# A helical minibinder against a VRR-NUC domain protein

The target is a bacterial protein containing a VRR-NUC domain, a fold associated with nucleases. Its site combines a largely hydrophobic stretch of β-sheet with an adjoining helix and several loops.

Target sequence: MGPERKLYQDFKKKAPQLILNRIENLSLIGMPDVLGYNKNNHFFTIEFKVTKGKKIRFSPHQIAWHKTHPENTFILLRTLGPRSEKPFSDFLYRGSRITELVACGLSLEACCLGLDSSISLLESLGA

Starting binder, 63 residues: LAELLRLARDSIDKIPPSQYSFMFEVLRFIFVGRRDSGDGDEDEDEDLLEIMRLWERMARRAQ

A model of the two together, with the target as the first chain:
């Protein structure tokens, strides 16, 4: 299982209250491959990224999606640490911050730390 | 895909009008992605087109 799919499975396990649809083969045209829907009848997309380094790689099409849809799009980022320490950290960014995220990488302050906080924010959309 | 299309049909009367154009673009991207892969189910693609047209009409009304 690839690391981005593993992250999605970890997220999905913690979010039974969200309706999540993964649509494969859309990354080539830039759409995030997960569509979410919450109990407030609010749709959003989540792009899952995993990195070992400070820089986060996005295709031009992925950048364009977040720039076009800044209010309903999110990036969930997992940073992998050395196995002898904390194995990973998870961060949620709003798609409206995509240009800053590309430029600053992990220096950009996330809106949520960890999966629980990220899920709580997504549940609250449209409230 | 069938689960997503069912959700799109069931949600259209419940969501805020500000989200119609966003969801139309989501559905359009799904259609383009399936066309580019060249291996779609024709019945599912027909359902997708029907739902896309519905969401497009709602998005135009909300503008």
């Amino acid at each position: 299982m690839g690391p981005e799919r593993k992250l999605y499975q970890d997220f999905k396990k913690k979010a039974p209250q969200l309706i999540l649809n993964r649509i494969e083969n859309l990354s080539l045209i830039g759409m995030p491959d997960v569509l979410g829907y919450n109990k407030n009848n609010h749709f959003f997309t989540i792009e899952f990224k995993v990195t070992k380094g400070k820089k986060i790689r996005f295709s031009p099409h992925q950048i364009a999606w977040h720039k076009t849809h800044p209010e309903n799009t999110f990036i969930l980022l997992r940073t992998l640490g050395p196995r002898s320490e904390k194995p990973f950290s998870d961060f949620l960014y709003r798609g409206s911050r995509i240009t800053e995220l590309v430029a600053c990488g992990l220096s950009l302050e996330a809106c949520c730390l960890g999966l629980d906080s990220s899920i709580s924010l997504l549940e609250s959309l449209g409230a | 895909l069938a689960e997503l299309l069912r959700l799109a049909r069931d949600s259209i009367d419940k969501i805020p009008p500000s989200q119609y154009s966003f969801m139309f673009e989501v559905l359009r991207f799904i259609f383009v992605g399936r066309r580019d892969s060249g291996d779609g189910d024709e019945d599912e693609d027909e359902d997708l087109l029907e739902i896309m047209r519905l969401w497009e009409r709602m998005a135009r009304r909300a503008q």

The binder's first helix lies across target I19, N21, Y37 and F43. Its second runs from target H42 and N72, past W65 and H69, toward M31. All structures and effects on binding described here are computational predictions, not experimental measurements. Each trial edits the running best, initially the starting binder, and residues belong to the binder unless assigned to the target.

## Trial 1: P16H, F22Q, W55V

P16H, F22Q and W55V are expected to reduce affinity sharply. The F22 ring sits among target F43, F44, T45, W65, H69 and N72. Glutamine instead hydrogen-bonds to target N72 and the E71 backbone, and the pose shifts. Since P16 and W55 only graze the target, lost hydrophobic packing at position 22 is the likeliest cause.

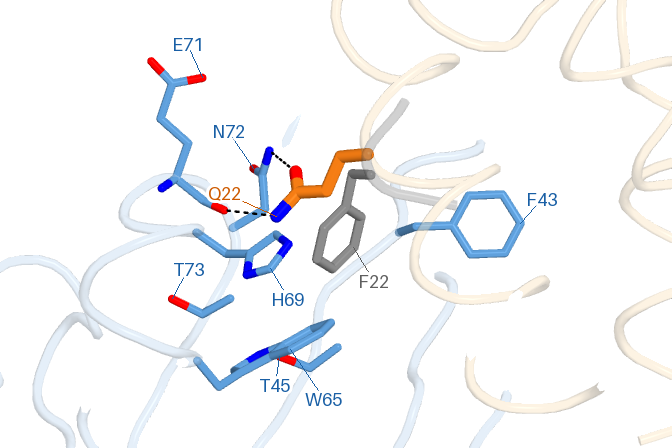
F22Q near target F43, W65 and N72, with the old side chain gray, the new one orange and target residues blue. Throughout, dashed lines are the polar contacts of just the one model drawn; the discussion ignores those that don't recur across predictions.

## Trial 2: K14Y, Q19F, I30L

With K14Y, Q19F and I30L, the design ranks far lower. No reliable pose emerges, so the new contacts are unknown. Phenylalanine cannot reproduce the hydrogen bonds from Q19 to target H42, N72 and the F43 backbone, which may contribute.

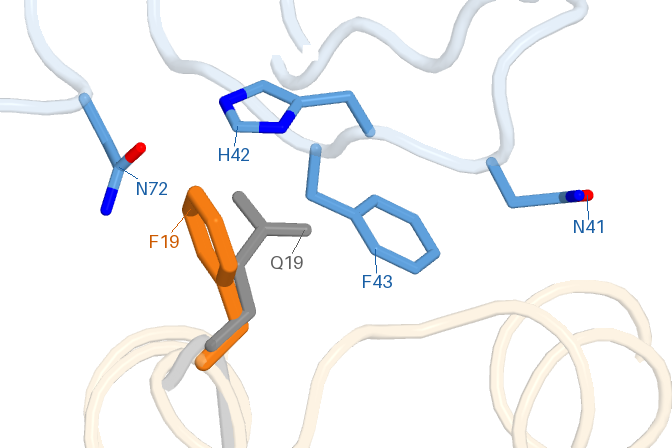
Q19F, laid onto the earlier pose, beside target H42, F43 and N72.

## Trial 3: L4D, K14E, I15L

L4D, K14E and I15L are expected to reduce affinity. Aspartate 4 hydrogen-bonds to target N21 but gives up leucine's packing against target I23 and L35, while E14 leaves target N41. The binder shifts and L7 loses its hold on the sheet, suggesting that added charge suits this face poorly.

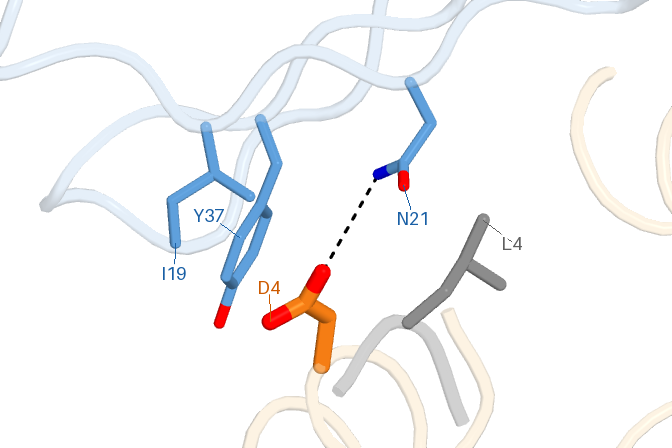
L4D near target I19, N21 and Y37, with the old binder laid onto the new pose.

## Trial 4: I15V, E25D, F29R

I15V, E25D and F29R are expected to enhance affinity, and all enter the running best. V15 keeps isoleucine's contacts, while the shorter acid at 25 gains a hydrogen bond to target H69. R29 still lies against target M31 and W65, plausibly through its aliphatic stem, and trades target I29 for L28. No single edit can be credited.

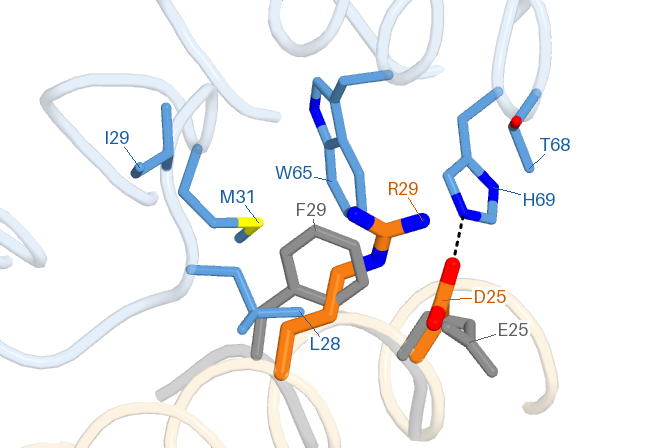
F29R and E25D near target L28, M31, W65 and H69.

## Trial 5: E3S, L7I, Q19H

E3S, L7I and Q19H leave the ranking about level and are not kept. I7 covers the same hydrophobic patch as leucine, and H19 preserves glutamine's hydrogen bonds to target N72 and the F43 backbone. S3 adds a bond to target N21, without net benefit to the design.

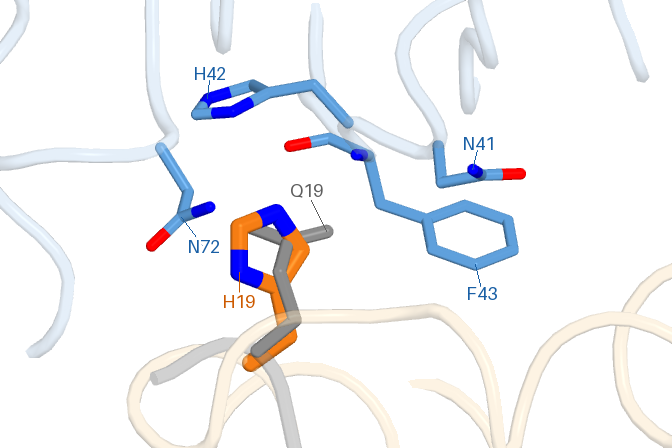
Q19H beside target H42, F43 and N72.

## Trial 6: S21Y, F22S, R29I

The variant carrying S21Y, F22S and R29I ranks far lower. Serine only brushes target H69, leaving the phenylalanine's pocket unfilled, and Y21 makes merely glancing contacts. I29 retains target M31 and W65, so the vacated pocket is the more probable cause.

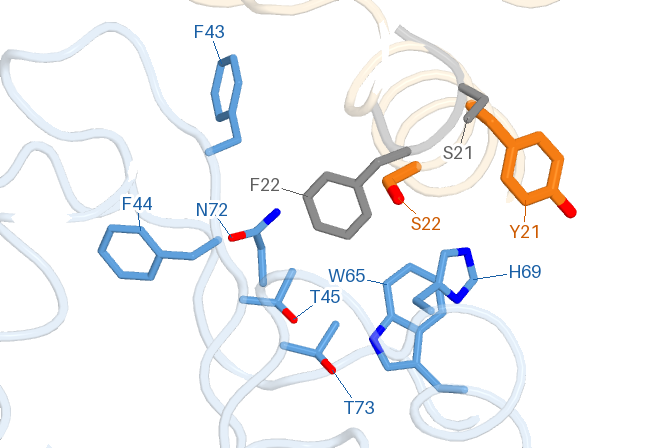
F22S and S21Y near target F43, W65 and H69.

## Trial 7: L7M, F22W, M23W

L7M, F22W and M23W are expected to reduce affinity greatly. The binder cannot be placed with confidence. F22 and M23 both lie against target F43 in the running best, so adjacent tryptophans may overcrowd that surface.

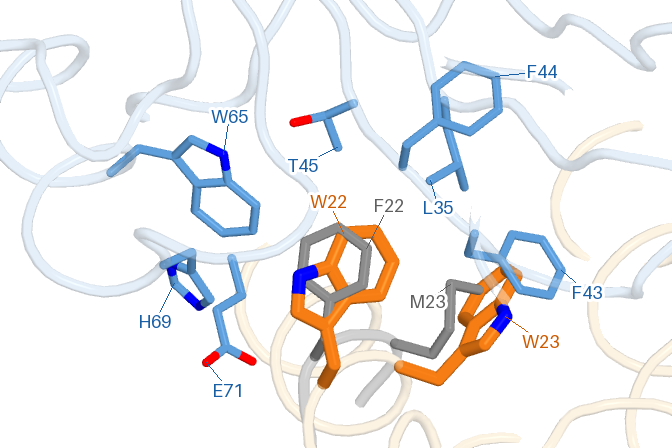
F22W and M23W near target L35, F43 and W65.

## Trial 8: L7Y, F22E, D25W

The combination of L7Y, F22E and D25W ranks far lower. The pose is again too uncertain to give contacts. Burying a carboxylate where F22 sits would probably be costly, although the larger rings at 7 and 25 could also interfere.

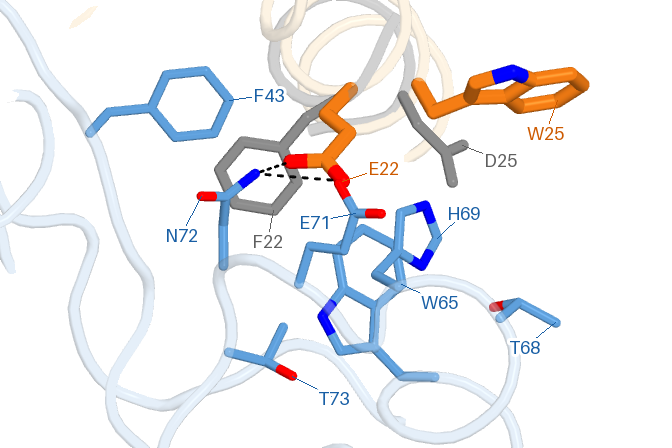
F22E and D25W near target F43, W65 and H69.

## Trial 9: V15I, D25L, V32I

V15I, D25L and V32I are expected to reduce affinity. Position 15 keeps its partners and I32 reaches target L28, but L25 loses the hydrogen bond and most of its contact with target H69. That loss may matter, as may the separation of L4 from target L35.

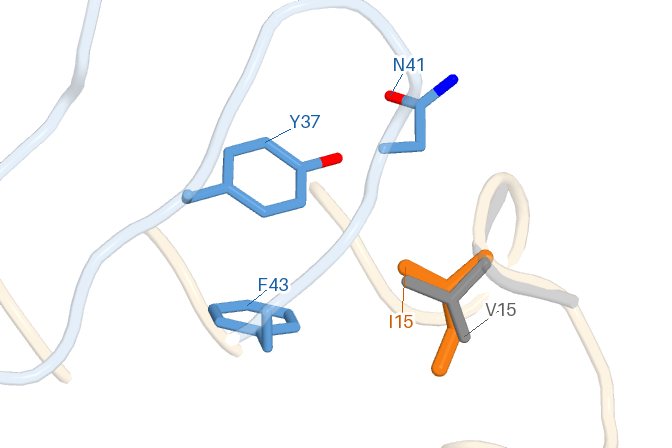
V15I beside target Y37, N41 and F43.

## Trial 10: E3K, F22L, R29L

After E3K, F22L and R29L, predicted affinity is essentially unchanged, and the running best stands. L22 still reaches target F43, W65 and H69, suggesting that a smaller hydrophobe can stand in for the ring. Compensation is possible, as K3 hydrogen-bonds to the backbone of target L20 and L29 rests against target I29, M31 and W65.

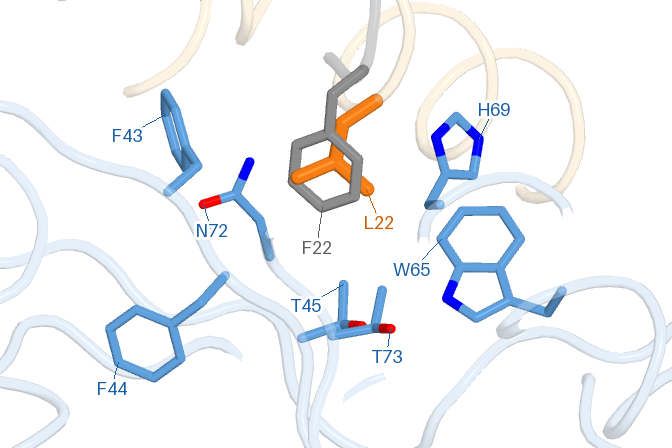
F22L among target F43, W65 and H69.

## Trial 11: V15F, D25I, I30W

With V15F, D25I and I30W, the binder ranks far lower. F15 extends to target Y37, I25 exchanges target H69 for W65, and W30 only skims target I23, where isoleucine rests closely. The pose shifts and rearranges the first helix's contacts, perhaps to accommodate the added bulk.

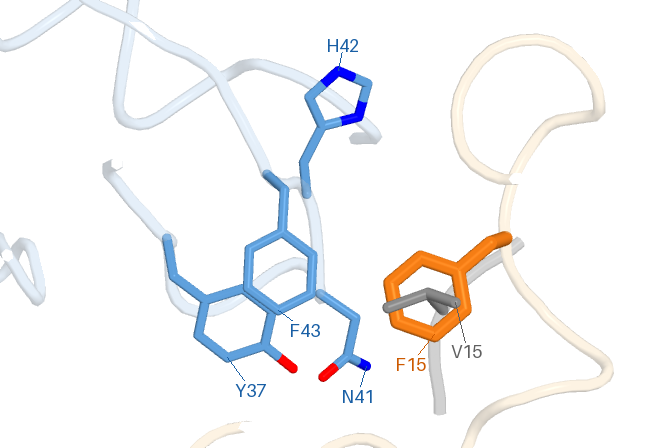
V15F beside target Y37, N41 and F43.

## Trial 12: V26L, G40H, L54E

V26L, G40H and L54E make no appreciable difference to the ranking and are dropped. The longer L26 adds target M31 and L35 to valine's contact with target W65, while I30 slips off target I23. Positions 40 and 54 make no lasting contact before or after.

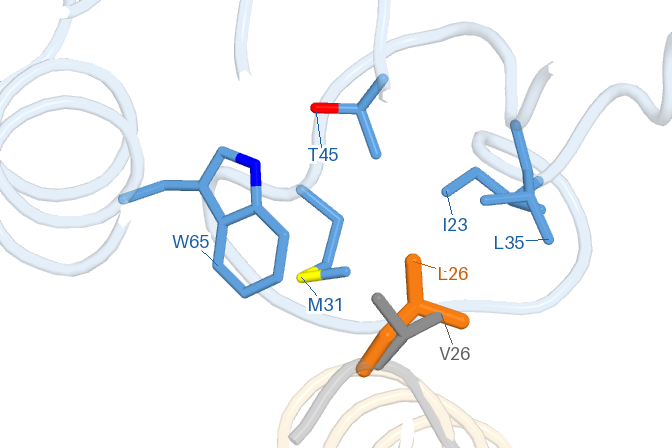
V26L near target M31, L35 and W65.

## Trial 13: E3D, P16K, V26L

E3D, P16K and V26L are expected to enhance affinity and become part of the running best. Where proline only grazes target N41, K16 hydrogen-bonds to the backbone of target G126. L26 again spans target M31, L35 and W65, and D3 stays peripheral. Hydrogen bonds also form from the L4 backbone to target N21 and from Q19 to target H42. Because V26L brings no net gain in the previous combination, K16 is a plausible contributor, though it is not tested alone.

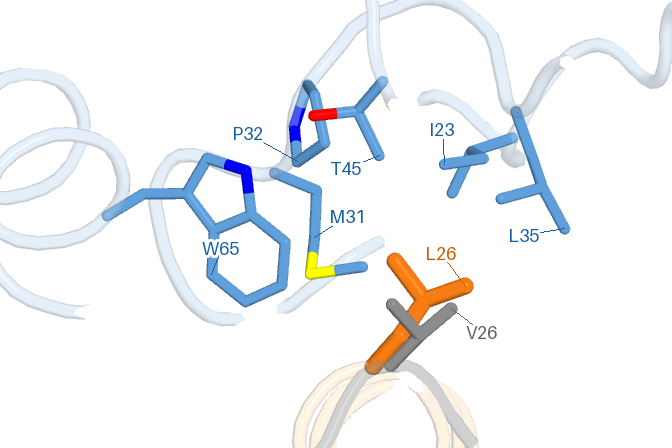
V26L among target I23, M31, L35 and W65.

## Trial 14: V15L, F22H, R29I

V15L, F22H and R29I are expected to reduce affinity steeply. Positions 15 and 29 keep their partners, but H22 retains only target H69, and L4 loses target N21 and L35. A polar ring appears to be a poor substitute for a hydrophobic side chain here.

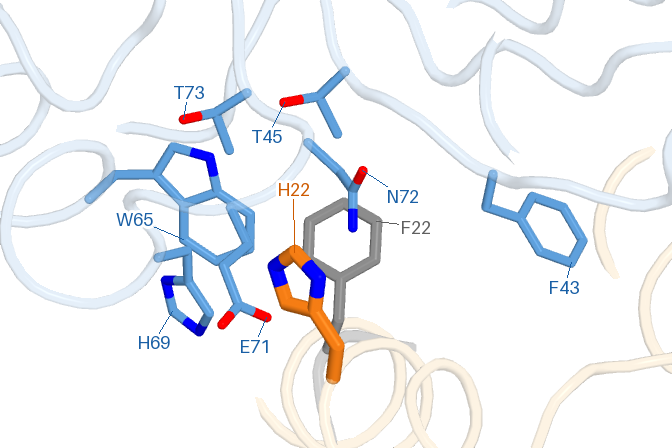
F22H near target F43, W65 and H69.

## Trial 15: Q19F, L26M, R29M

The design with Q19F, L26M and R29M ranks lower. Both methionines preserve the existing packing, whereas F19 touches target H42, F43 and N72 without glutamine's hydrogen bonds. K16 also loses its bond to target G126, so missing polar contacts are a reasonable explanation.

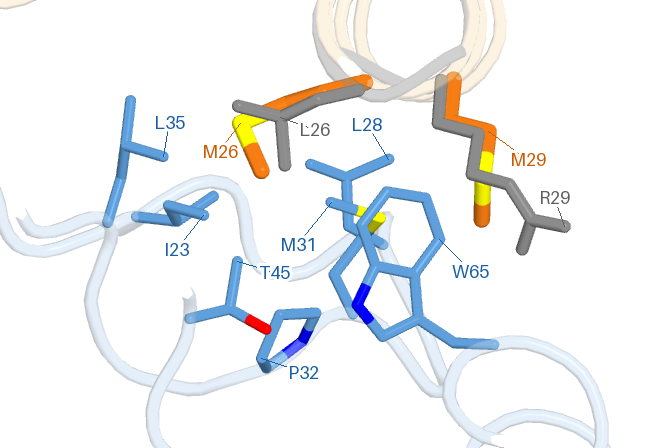
L26M and R29M near target I23, M31, L35 and W65.

## Trial 16: D25S, L26V, R29E

D25S, L26V and R29E leave expected affinity about the same and are not carried forward. S25 loses target H69, V26 loses target M31, and E29 loses target W65. New packing of L1 and I30 against target L26 may compensate, but none of the lost contacts seems indispensable.

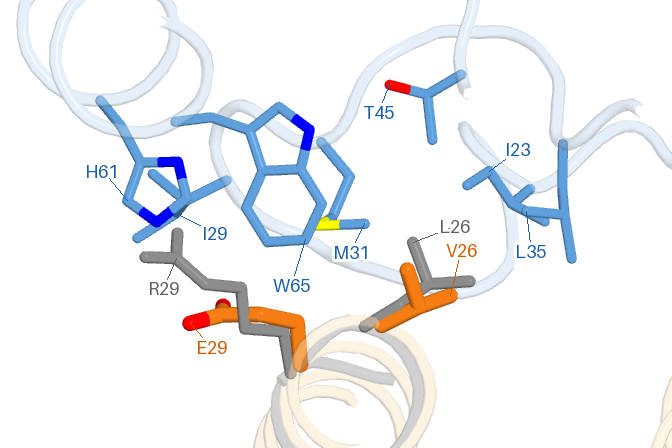
L26V and R29E near target M31, L35 and W65.

## Trial 17: R35I, S37E, M52T

With R35I, S37E and M52T, the ranking holds steady, and the running best is unchanged. None of the original residues contacts the target consistently. Of the replacements only E37 does, meeting target L28 at the edge of the site.

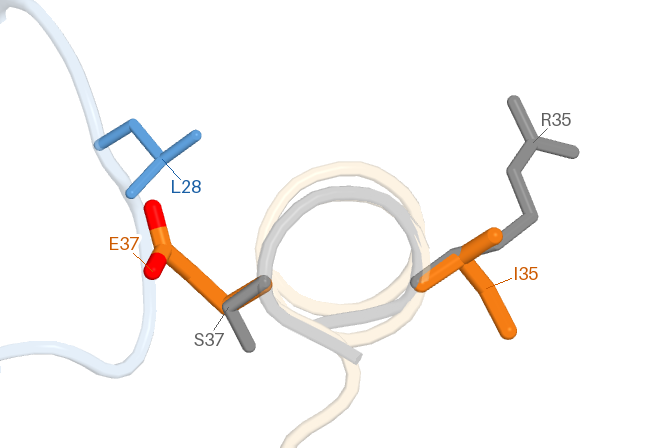
S37E and R35I with target L28.

## The final design

The best design is that of trial 13, carrying E3D, I15V, P16K, E25D, V26L and F29R. It ranks far higher than the start, and its interface is predicted with confidence.

Final sequence: LADLLRLARDSIDKVKPSQYSFMFDLLRRIFVGRRDSGDGDEDEDEDLLEIMRLWERMARRAQ

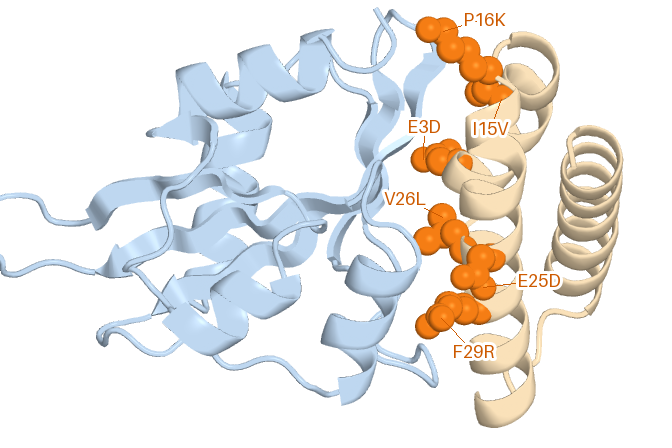
The final complex, with the target pale blue, the binder pale orange and side chains that differ from the start as orange spheres.

## What this target wants from a binder

The predictions favor a hydrophobic center bordered by hydrogen bonds, although grouped edits make each preference an inference. Position 22 needs phenylalanine, or possibly leucine, between target F43, W65 and H69. L4, L7 and M23 cover the sheet, with isoleucine tolerated at 7. A compact aliphatic residue suits position 15, and leucine or valine suits 26.

At the border, the models favor glutamine or histidine at 19 to bond with target N72 and the F43 backbone. Lysine at 16 and aspartate at 25 accompany the gains, though serine is tolerated at 25, and position 29 accepts varied chemistry.

The choices to avoid are those recurring in or likely contributing to lower-ranked designs: polar, charged or oversized residues at 22, phenylalanine at 19, hydrophobes at 25, aspartate at 4, and bulky aromatics at 15 and 30.